The target is a PadR family transcriptional regulator from Halobacteria. Its sequence is: MSIRVISDLTEFQLTTLGVIAELDAREGDCYGLAIKRRLEDYYGEQVNHGRLYPNLDTLVQDGLVDKRPLDRRTNEYVLSDSGREALETRRDWINRKLNVGNDESDV

The starting design is a helical minibinder of 86 residues: MDEIDKKVVKYIKKYIEKAKNAKSDDEKDDAMSEIIEEIKKEVSEEELIIIYNQLAEFVYDPSNYAEFKKRYGDELVEKLIKELLQ

The site on the target includes a helical surface bearing Leu33, Arg37, His49, Tyr53 and Asp57, strands bearing Lys67, Thr74 and Asn75, and loops bearing Tyr31, Asn48, Arg72 and Arg73. All structures and binding effects described here come from computation rather than measurement. Each step edits the incumbent, the best design so far, and is compared with it.

## Step 1: Tyr60Glu

Tyr60, in the binder's third helix, rests against target His49, Gly50 and Tyr53. The Tyr60Glu variant is predicted to bind less tightly than the incumbent. Glutamate hydrogen-bonds to target His49 and still touches Tyr53, but binder Asp29, Ser33 and Tyr52 lose their hydrogen bonds to His49. An aromatic ring probably seats this patch better than a flexible acid.

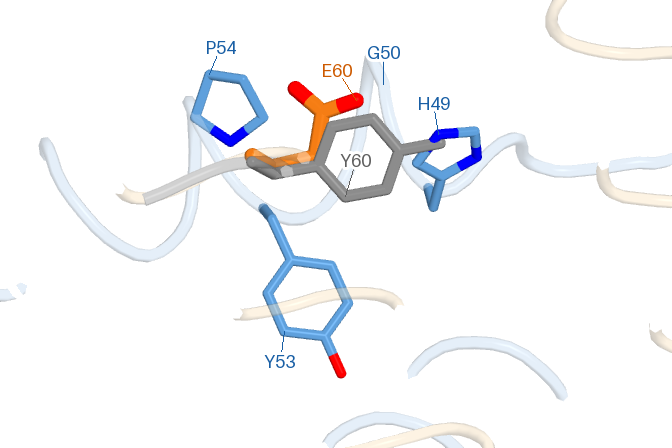
Tyr60Glu beside target His49, Gly50, Tyr53 and Pro54, with the old side chain gray, the new one orange and the target's residues blue. Dashes in these pictures mark polar contacts in a single prediction; only those that persist from model to model count as bonds in the text.

## Step 2: Ala56Arg

One turn earlier in that helix, Ala56 touches target Tyr53. With Ala56Arg, affinity is expected to decrease. Arginine keeps that contact, but binder Tyr60 leaves target Gly50 and Tyr53, and binder Glu57 loses its salt bridge to target Lys67. The long, charged side chain seems to unsettle its neighbours.

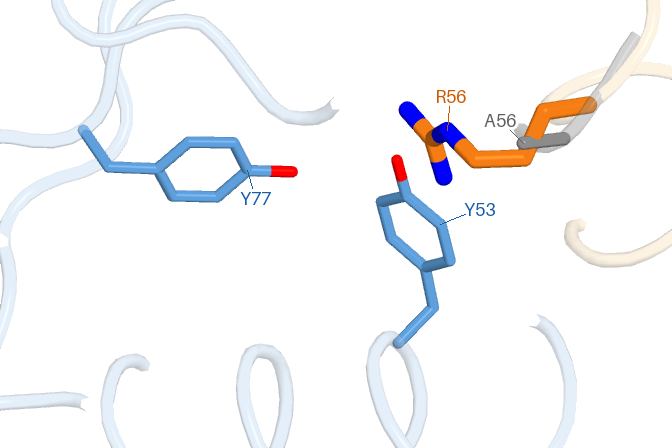
Ala56Arg with target Tyr53 and Tyr77.

## Step 3: Ile49Trp/Ile50Leu/Asn53His

In the binder's third helix, Ile49 touches target Tyr31 and Ile50 touches target Arg73, while Asn53 hydrogen-bonds to the Arg73 backbone and meets target Thr74. Predicted binding after these edits is far worse than the incumbent's. The variant cannot be placed reliably on the target, so no contacts are available to explain the loss.

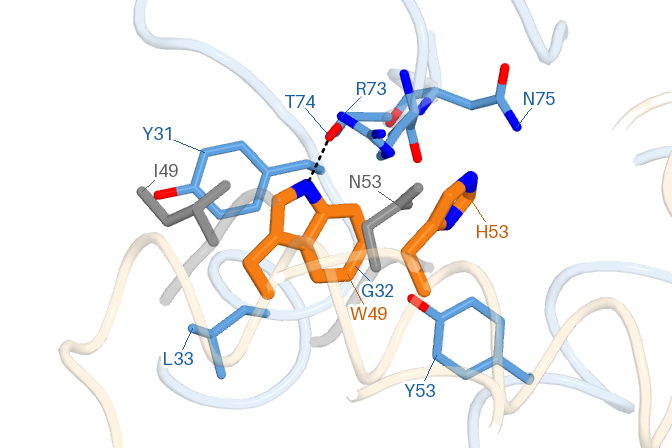
Ile49Trp and Asn53His amid target Tyr31, Leu33, Tyr53, Arg73 and Thr74.

## Step 4: Ile49Met

Here binder Ile49, which lies against target Tyr31, changes alone. Under Ile49Met, computed affinity moves downward. Methionine still reaches Tyr31, but nearby contacts rearrange, and binder Leu48 parts from target Leu33. Branched isoleucine may hold the helix in register better than a flexible chain does.

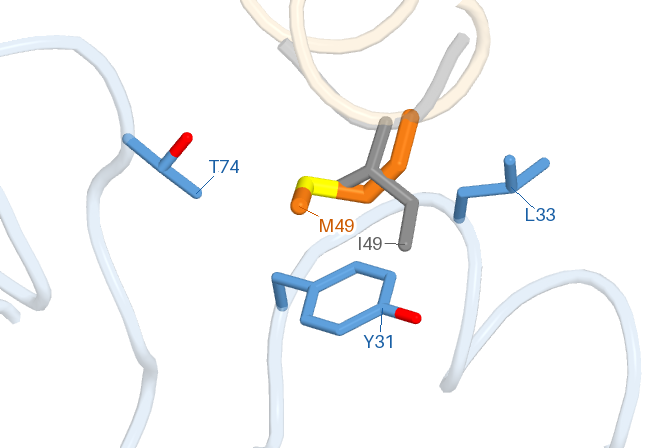
Ile49Met with target Tyr31, Leu33 and Thr74.

## Step 5: Glu57Gln/Asp61Gln

Binder Glu57, in the third helix, and Asp61, in the following loop, both form salt bridges with target Lys67. Glu57 also hydrogen-bonds to target Asn75, while Asp61 sits near target Asp57. The predicted verdict on the paired edits is beneficial, and the variant becomes the incumbent.

Gln57 only grazes the target, but Gln61 lies against target Tyr53 and hydrogen-bonds to target Asp57 and Lys67. A neutral amide can both donate and accept hydrogen bonds, which suits a position between an acid and a base. Relief of repulsion from Asp57 plausibly outweighs the lost salt bridges, although neither edit is tested alone.

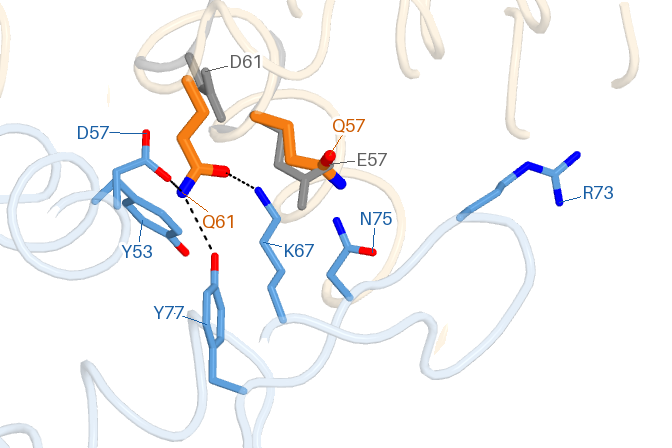
Glu57Gln/Asp61Gln near target Tyr53, Asp57, Lys67, Arg73 and Asn75.

## Step 6: Asp29Glu/Glu45Tyr/Gln61His

Asp29, in the binder's second helix, hydrogen-bonds to the backbone of target His49 and Gly50. Binder Glu45 pairs with target Arg37, and binder Gln61 links target Asp57 and Lys67. The variant should, by prediction, bind far less tightly than the incumbent. Glu29 keeps the backbone bonds, Tyr45 trades the salt bridge for hydrogen bonds to target Tyr31 and Arg37, and His61 loses Lys67. Poorer pairing with these basic residues may contribute.

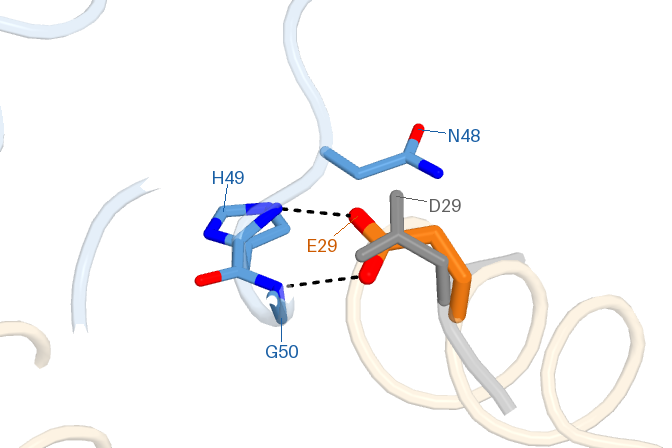
Asp29Glu with target Asn48, His49 and Gly50.

## Step 7: Ile4Met

Ile4, in the binder's first helix, leans on target Arg73. With Ile4Met, affinity is expected to stay about the same, and the incumbent stands. Methionine makes the same contact, suggesting that the exact shape matters little here.

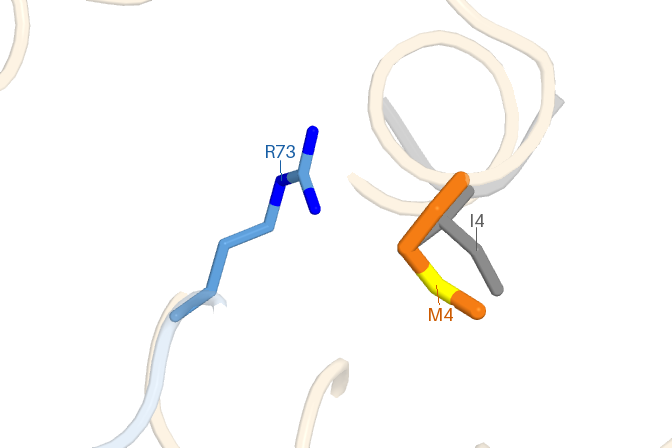
Ile4Met beside target Arg73.

## Step 8: Ile4Gln/Lys40Tyr/Tyr52Phe

Binder Ile4 touches target Arg73, and binder Lys40 lies near the like charge of target Arg37. Binder Tyr52 nestles among target Leu33, His49 and Tyr53, hydrogen-bonding to the histidine. Modelled binding after these edits is worse than the incumbent's. Gln4 adds a hydrogen bond to Arg73, Tyr40 finds no lasting partner, and Phe52 keeps the ring contacts without the bond to His49. Binder Ser33 also loses its bond to His49. The missing hydroxyl is a plausible but unproven cause.

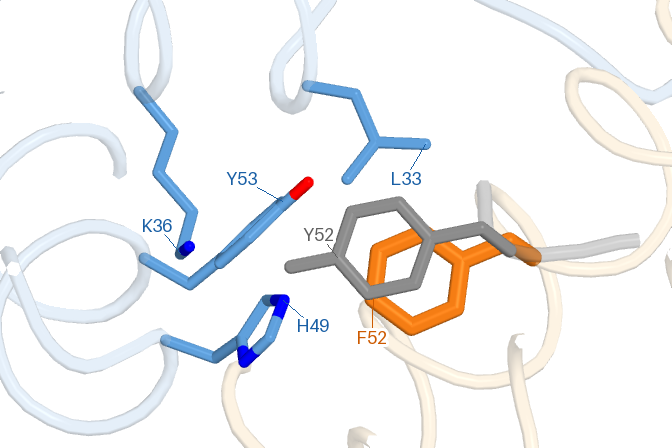
Tyr52Phe among target Leu33, Lys36, His49 and Tyr53.

## Step 9: Ile4Met/Lys40Glu

Binder Ile4, against target Arg73, again becomes methionine, while binder Lys40, near target Arg37, reverses its charge. Under these edits, predicted affinity hardly moves, and neither is kept. Met4 still touches Arg73, but Glu40 forms no stable contact, which may be why the complementary charge brings no evident gain.

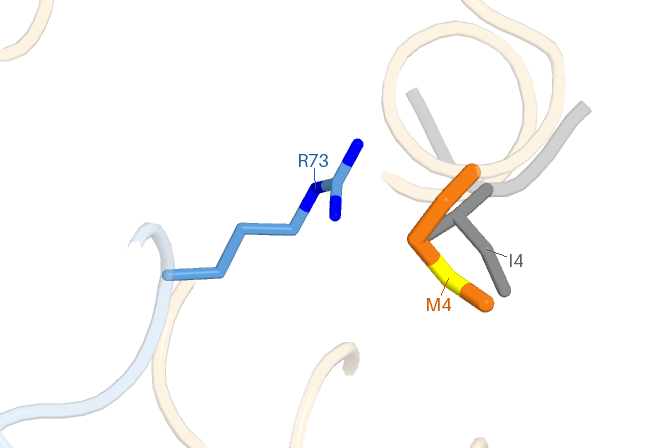
Ile4Met next to target Arg73.

## Step 10: Ile4Glu/Ile49Trp

These binder isoleucines touch target Arg73 and Tyr31, respectively. The computed verdict on the variant is strongly detrimental. Glu4 gains a salt bridge to Arg73, and Trp49 reaches target Tyr31 and Leu33. However, binder Glu45 loses target Arg37, binder Leu48 loses Leu33, and binder Ser33 loses its bond to target His49. The bulky indole probably makes its contacts at the expense of others.

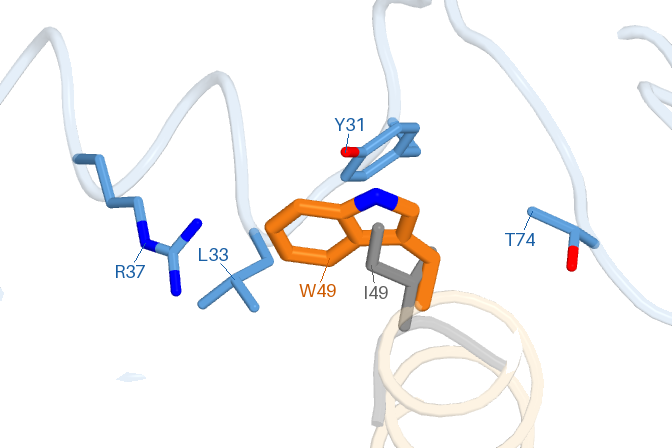
Ile49Trp with target Tyr31, Leu33, Arg37 and Thr74.

## Step 11: Ser33Thr

Ser33, in the binder's second helix, hydrogen-bonds to target His49. The Ser33Thr variant is predicted to bind about as well as the incumbent, which stays. Threonine preserves the bond and adds one to target Gln46, so either small hydroxyl side chain appears adequate.

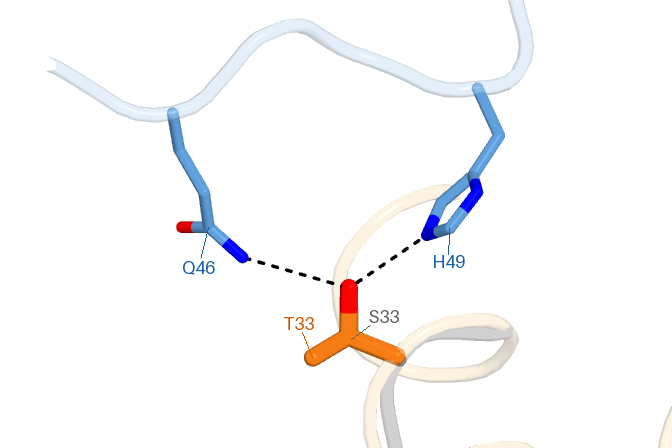
Ser33Thr with target Gln46 and His49.

## Step 12: Ser33Thr/Asn53Asp/Ala56Met

Binder Ser33 bonds to target His49, binder Asn53 meets target Thr74 and the Arg73 backbone, and binder Ala56 touches target Tyr53. With these edits, affinity is expected to increase, and all three pass into the new incumbent.

Thr33 keeps its bond to His49. Asp53 stays against Thr74 but now hydrogen-bonds to target Tyr53 and the Asn75 backbone, while Met56 spans target His49 and Tyr53. Since Ser33Thr alone changes little, the gain likely involves the other edits. Methionine may succeed where arginine does not because it covers the rings without adding positive charge.

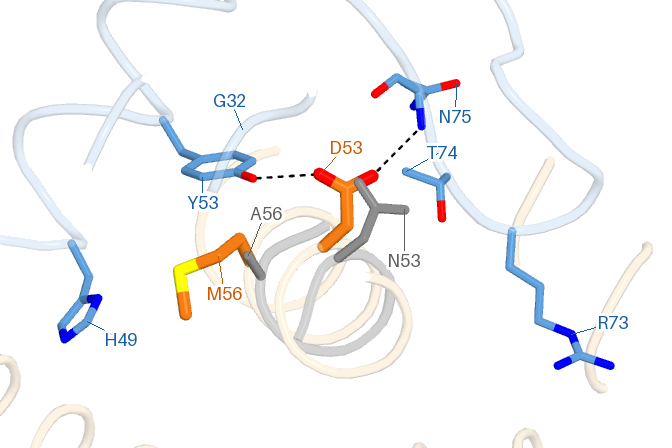
Asn53Asp and Ala56Met amid target His49, Tyr53, Arg73, Thr74 and Asn75.

## Step 13: Asp5Arg/Asp53Leu/Met56Val

Asp5, in the binder's first helix, forms a salt bridge with target Arg73. Binder Asp53 bonds to target Tyr53 and Asn75, and binder Met56 covers target His49 and Tyr53. Predicted binding after these edits is far worse than the incumbent's. No dependable bound arrangement emerges, so charge repulsion and a poorer central fit remain conjectures.

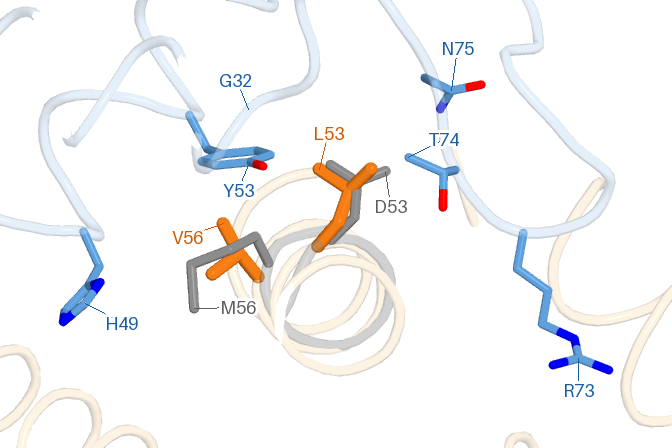
Asp53Leu and Met56Val, laid onto the earlier design's pose, near target His49, Tyr53, Arg73, Thr74 and Asn75.

## Step 14: Met32Asn/Ile49Ala/Arg71Trp

Binder Met32 touches target His49, and binder Ile49 touches target Tyr31. Arg71, in the binder's fourth helix, hydrogen-bonds to the backbone of target Arg72 and rests on Arg73. Under these edits, computed affinity moves sharply downward. Asn32 and Ala49 keep their partners with less nonpolar surface, and Trp71 merely lies against Arg72. Thinner packing and the lost hydrogen bond could both contribute.

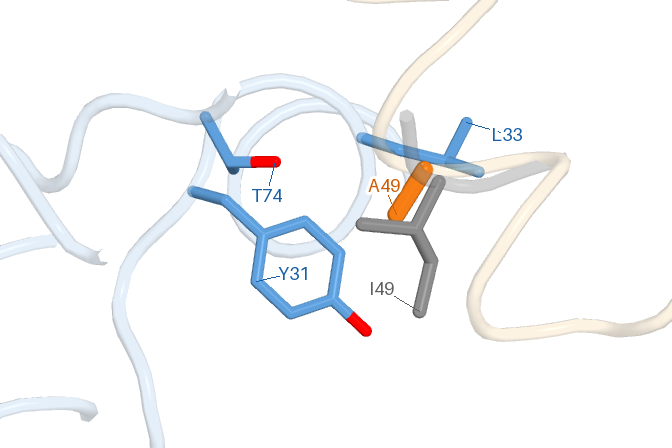
Ile49Ala with target Tyr31, Leu33 and Thr74.

## Step 15: Asp5Arg/Glu45Ala

Binder Asp5 and Glu45 form salt bridges with target Arg73 and Arg37, respectively. The variant is expected to bind less tightly than the incumbent. Neither new residue holds on to the target, and binder Asp2 and Ile4 also lose Arg73. The target's arginines appear to prefer acidic partners, although each edit's share is unknown.

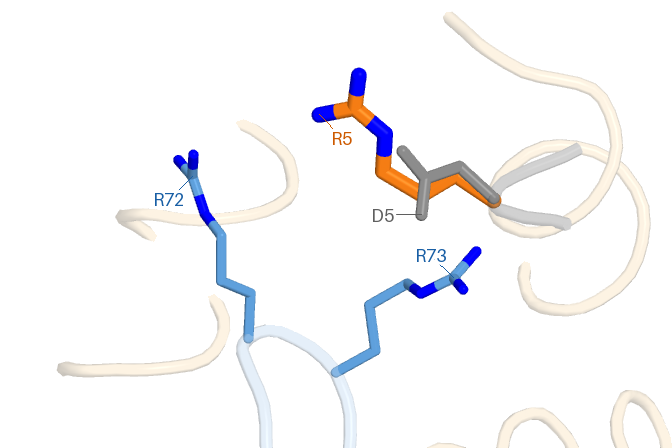
Asp5Arg beside target Arg72 and Arg73.

## Step 16: Glu45Phe

Glu45, early in the binder's third helix and paired with target Arg37, now changes alone. With Glu45Phe, predicted affinity decreases. The ring only brushes target Tyr31 and Arg37, and binder Asp29 loses its bond to the target Gly50 backbone. Such light contact apparently cannot replace the salt bridge.

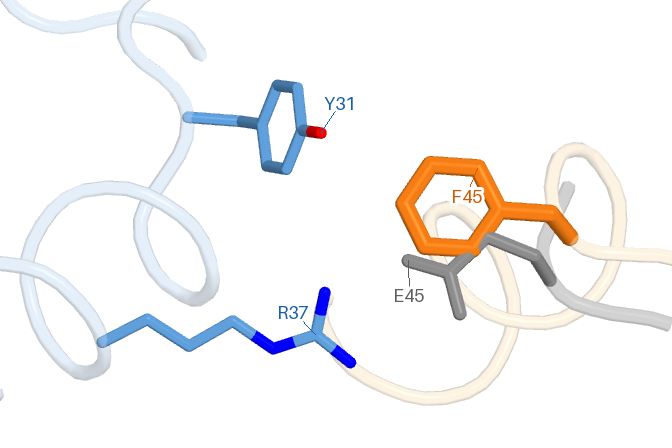
Glu45Phe with target Tyr31 and Arg37.

## Step 17: Ile50Ala

Ile50, in the binder's third helix, lies against target Arg73. Modelled binding after Ile50Ala is better than the incumbent's, and the edit is carried forward. Alanine touches the same arginine, so the contacts do not explain the gain. A smaller side chain may let the target's loop settle more comfortably.

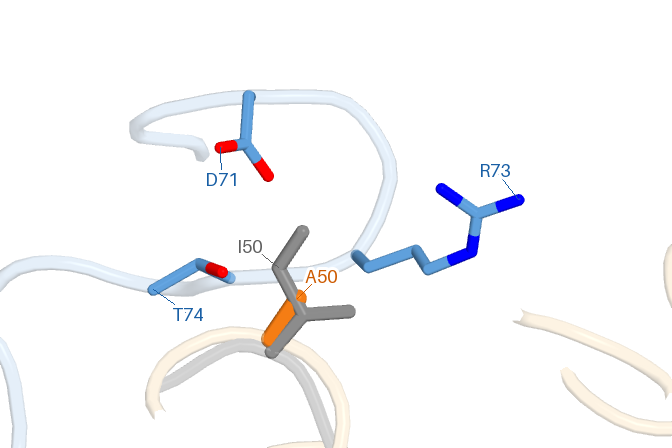
Ile50Ala with target Asp71, Arg73 and Thr74.

## Step 18: Asp53Ala/Tyr60Phe

Binder Asp53 bonds to target Tyr53 and Asn75 and touches Thr74, while binder Tyr60 covers target His49, Gly50, Tyr53 and Pro54. Under these edits, predicted affinity is essentially unmoved, and the incumbent stands. Ala53 retains only Thr74, and Phe60 keeps all the ring's partners but Pro54. Unless the edits offset each other, the aspartate's hydrogen bonds and the tyrosine's hydroxyl seem dispensable.

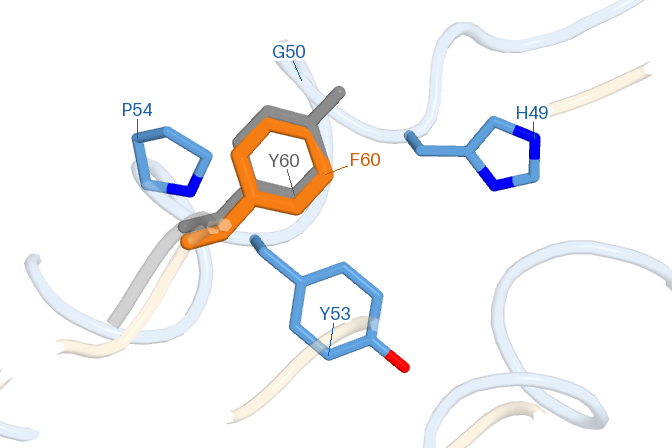
Tyr60Phe with target His49, Gly50, Tyr53 and Pro54.

## What the target wants

The best design comes from step 17 and carries Ser33Thr/Ile50Ala/Asn53Asp/Ala56Met/Glu57Gln/Asp61Gln. It is predicted to bind far better than the starting design, with a confidently modelled interface. Its sequence is: MDEIDKKVVKYIKKYIEKAKNAKSDDEKDDAMTEIIEEIKKEVSEEELIAIYDQLMQFVYQPSNYAEFKKRYGDELVEKLIKELLQ

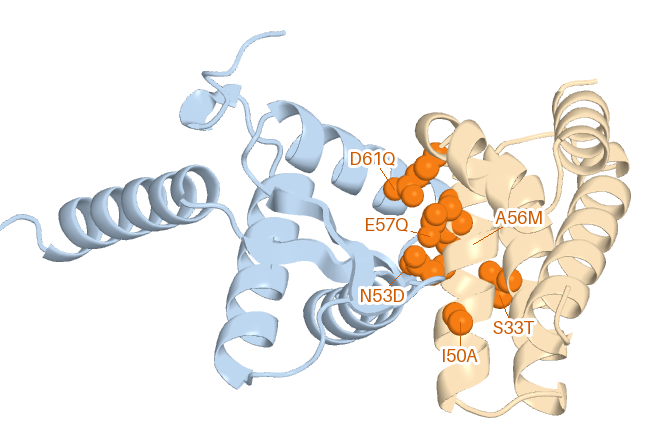
The final complex, with the target pale blue, the binder pale orange and side chains that differ from the start as orange spheres.

The predictions favor a binder whose third helix lays well-fitted nonpolar and aromatic groups across target Tyr31, Leu33, His49 and Tyr53. On the binder, this means leucine at 48, isoleucine at 49, tyrosine at 52 and an aromatic ring at 60, probably helped by methionine at 56. Alanine is preferred to isoleucine at 50. Position 53 appears to accept compact residues, whereas histidine and leucine occur there only in combinations predicted to fare badly.

Around this core, the predictions favor acids at binder positions 2 and 5 facing target Arg73, and at 45 facing target Arg37. Binder Asp29 and a small hydroxyl residue at 33 hold the region of target His49. Glutamines at binder 57 and 61 are jointly preferred to acids, with 61 lying beside target Asp57. The changes to avoid on the binder are arginine at 56, glutamate at 60, loss of the acid at 45, and probably a positive charge at 5 or a more flexible, much larger or much smaller side chain at 49.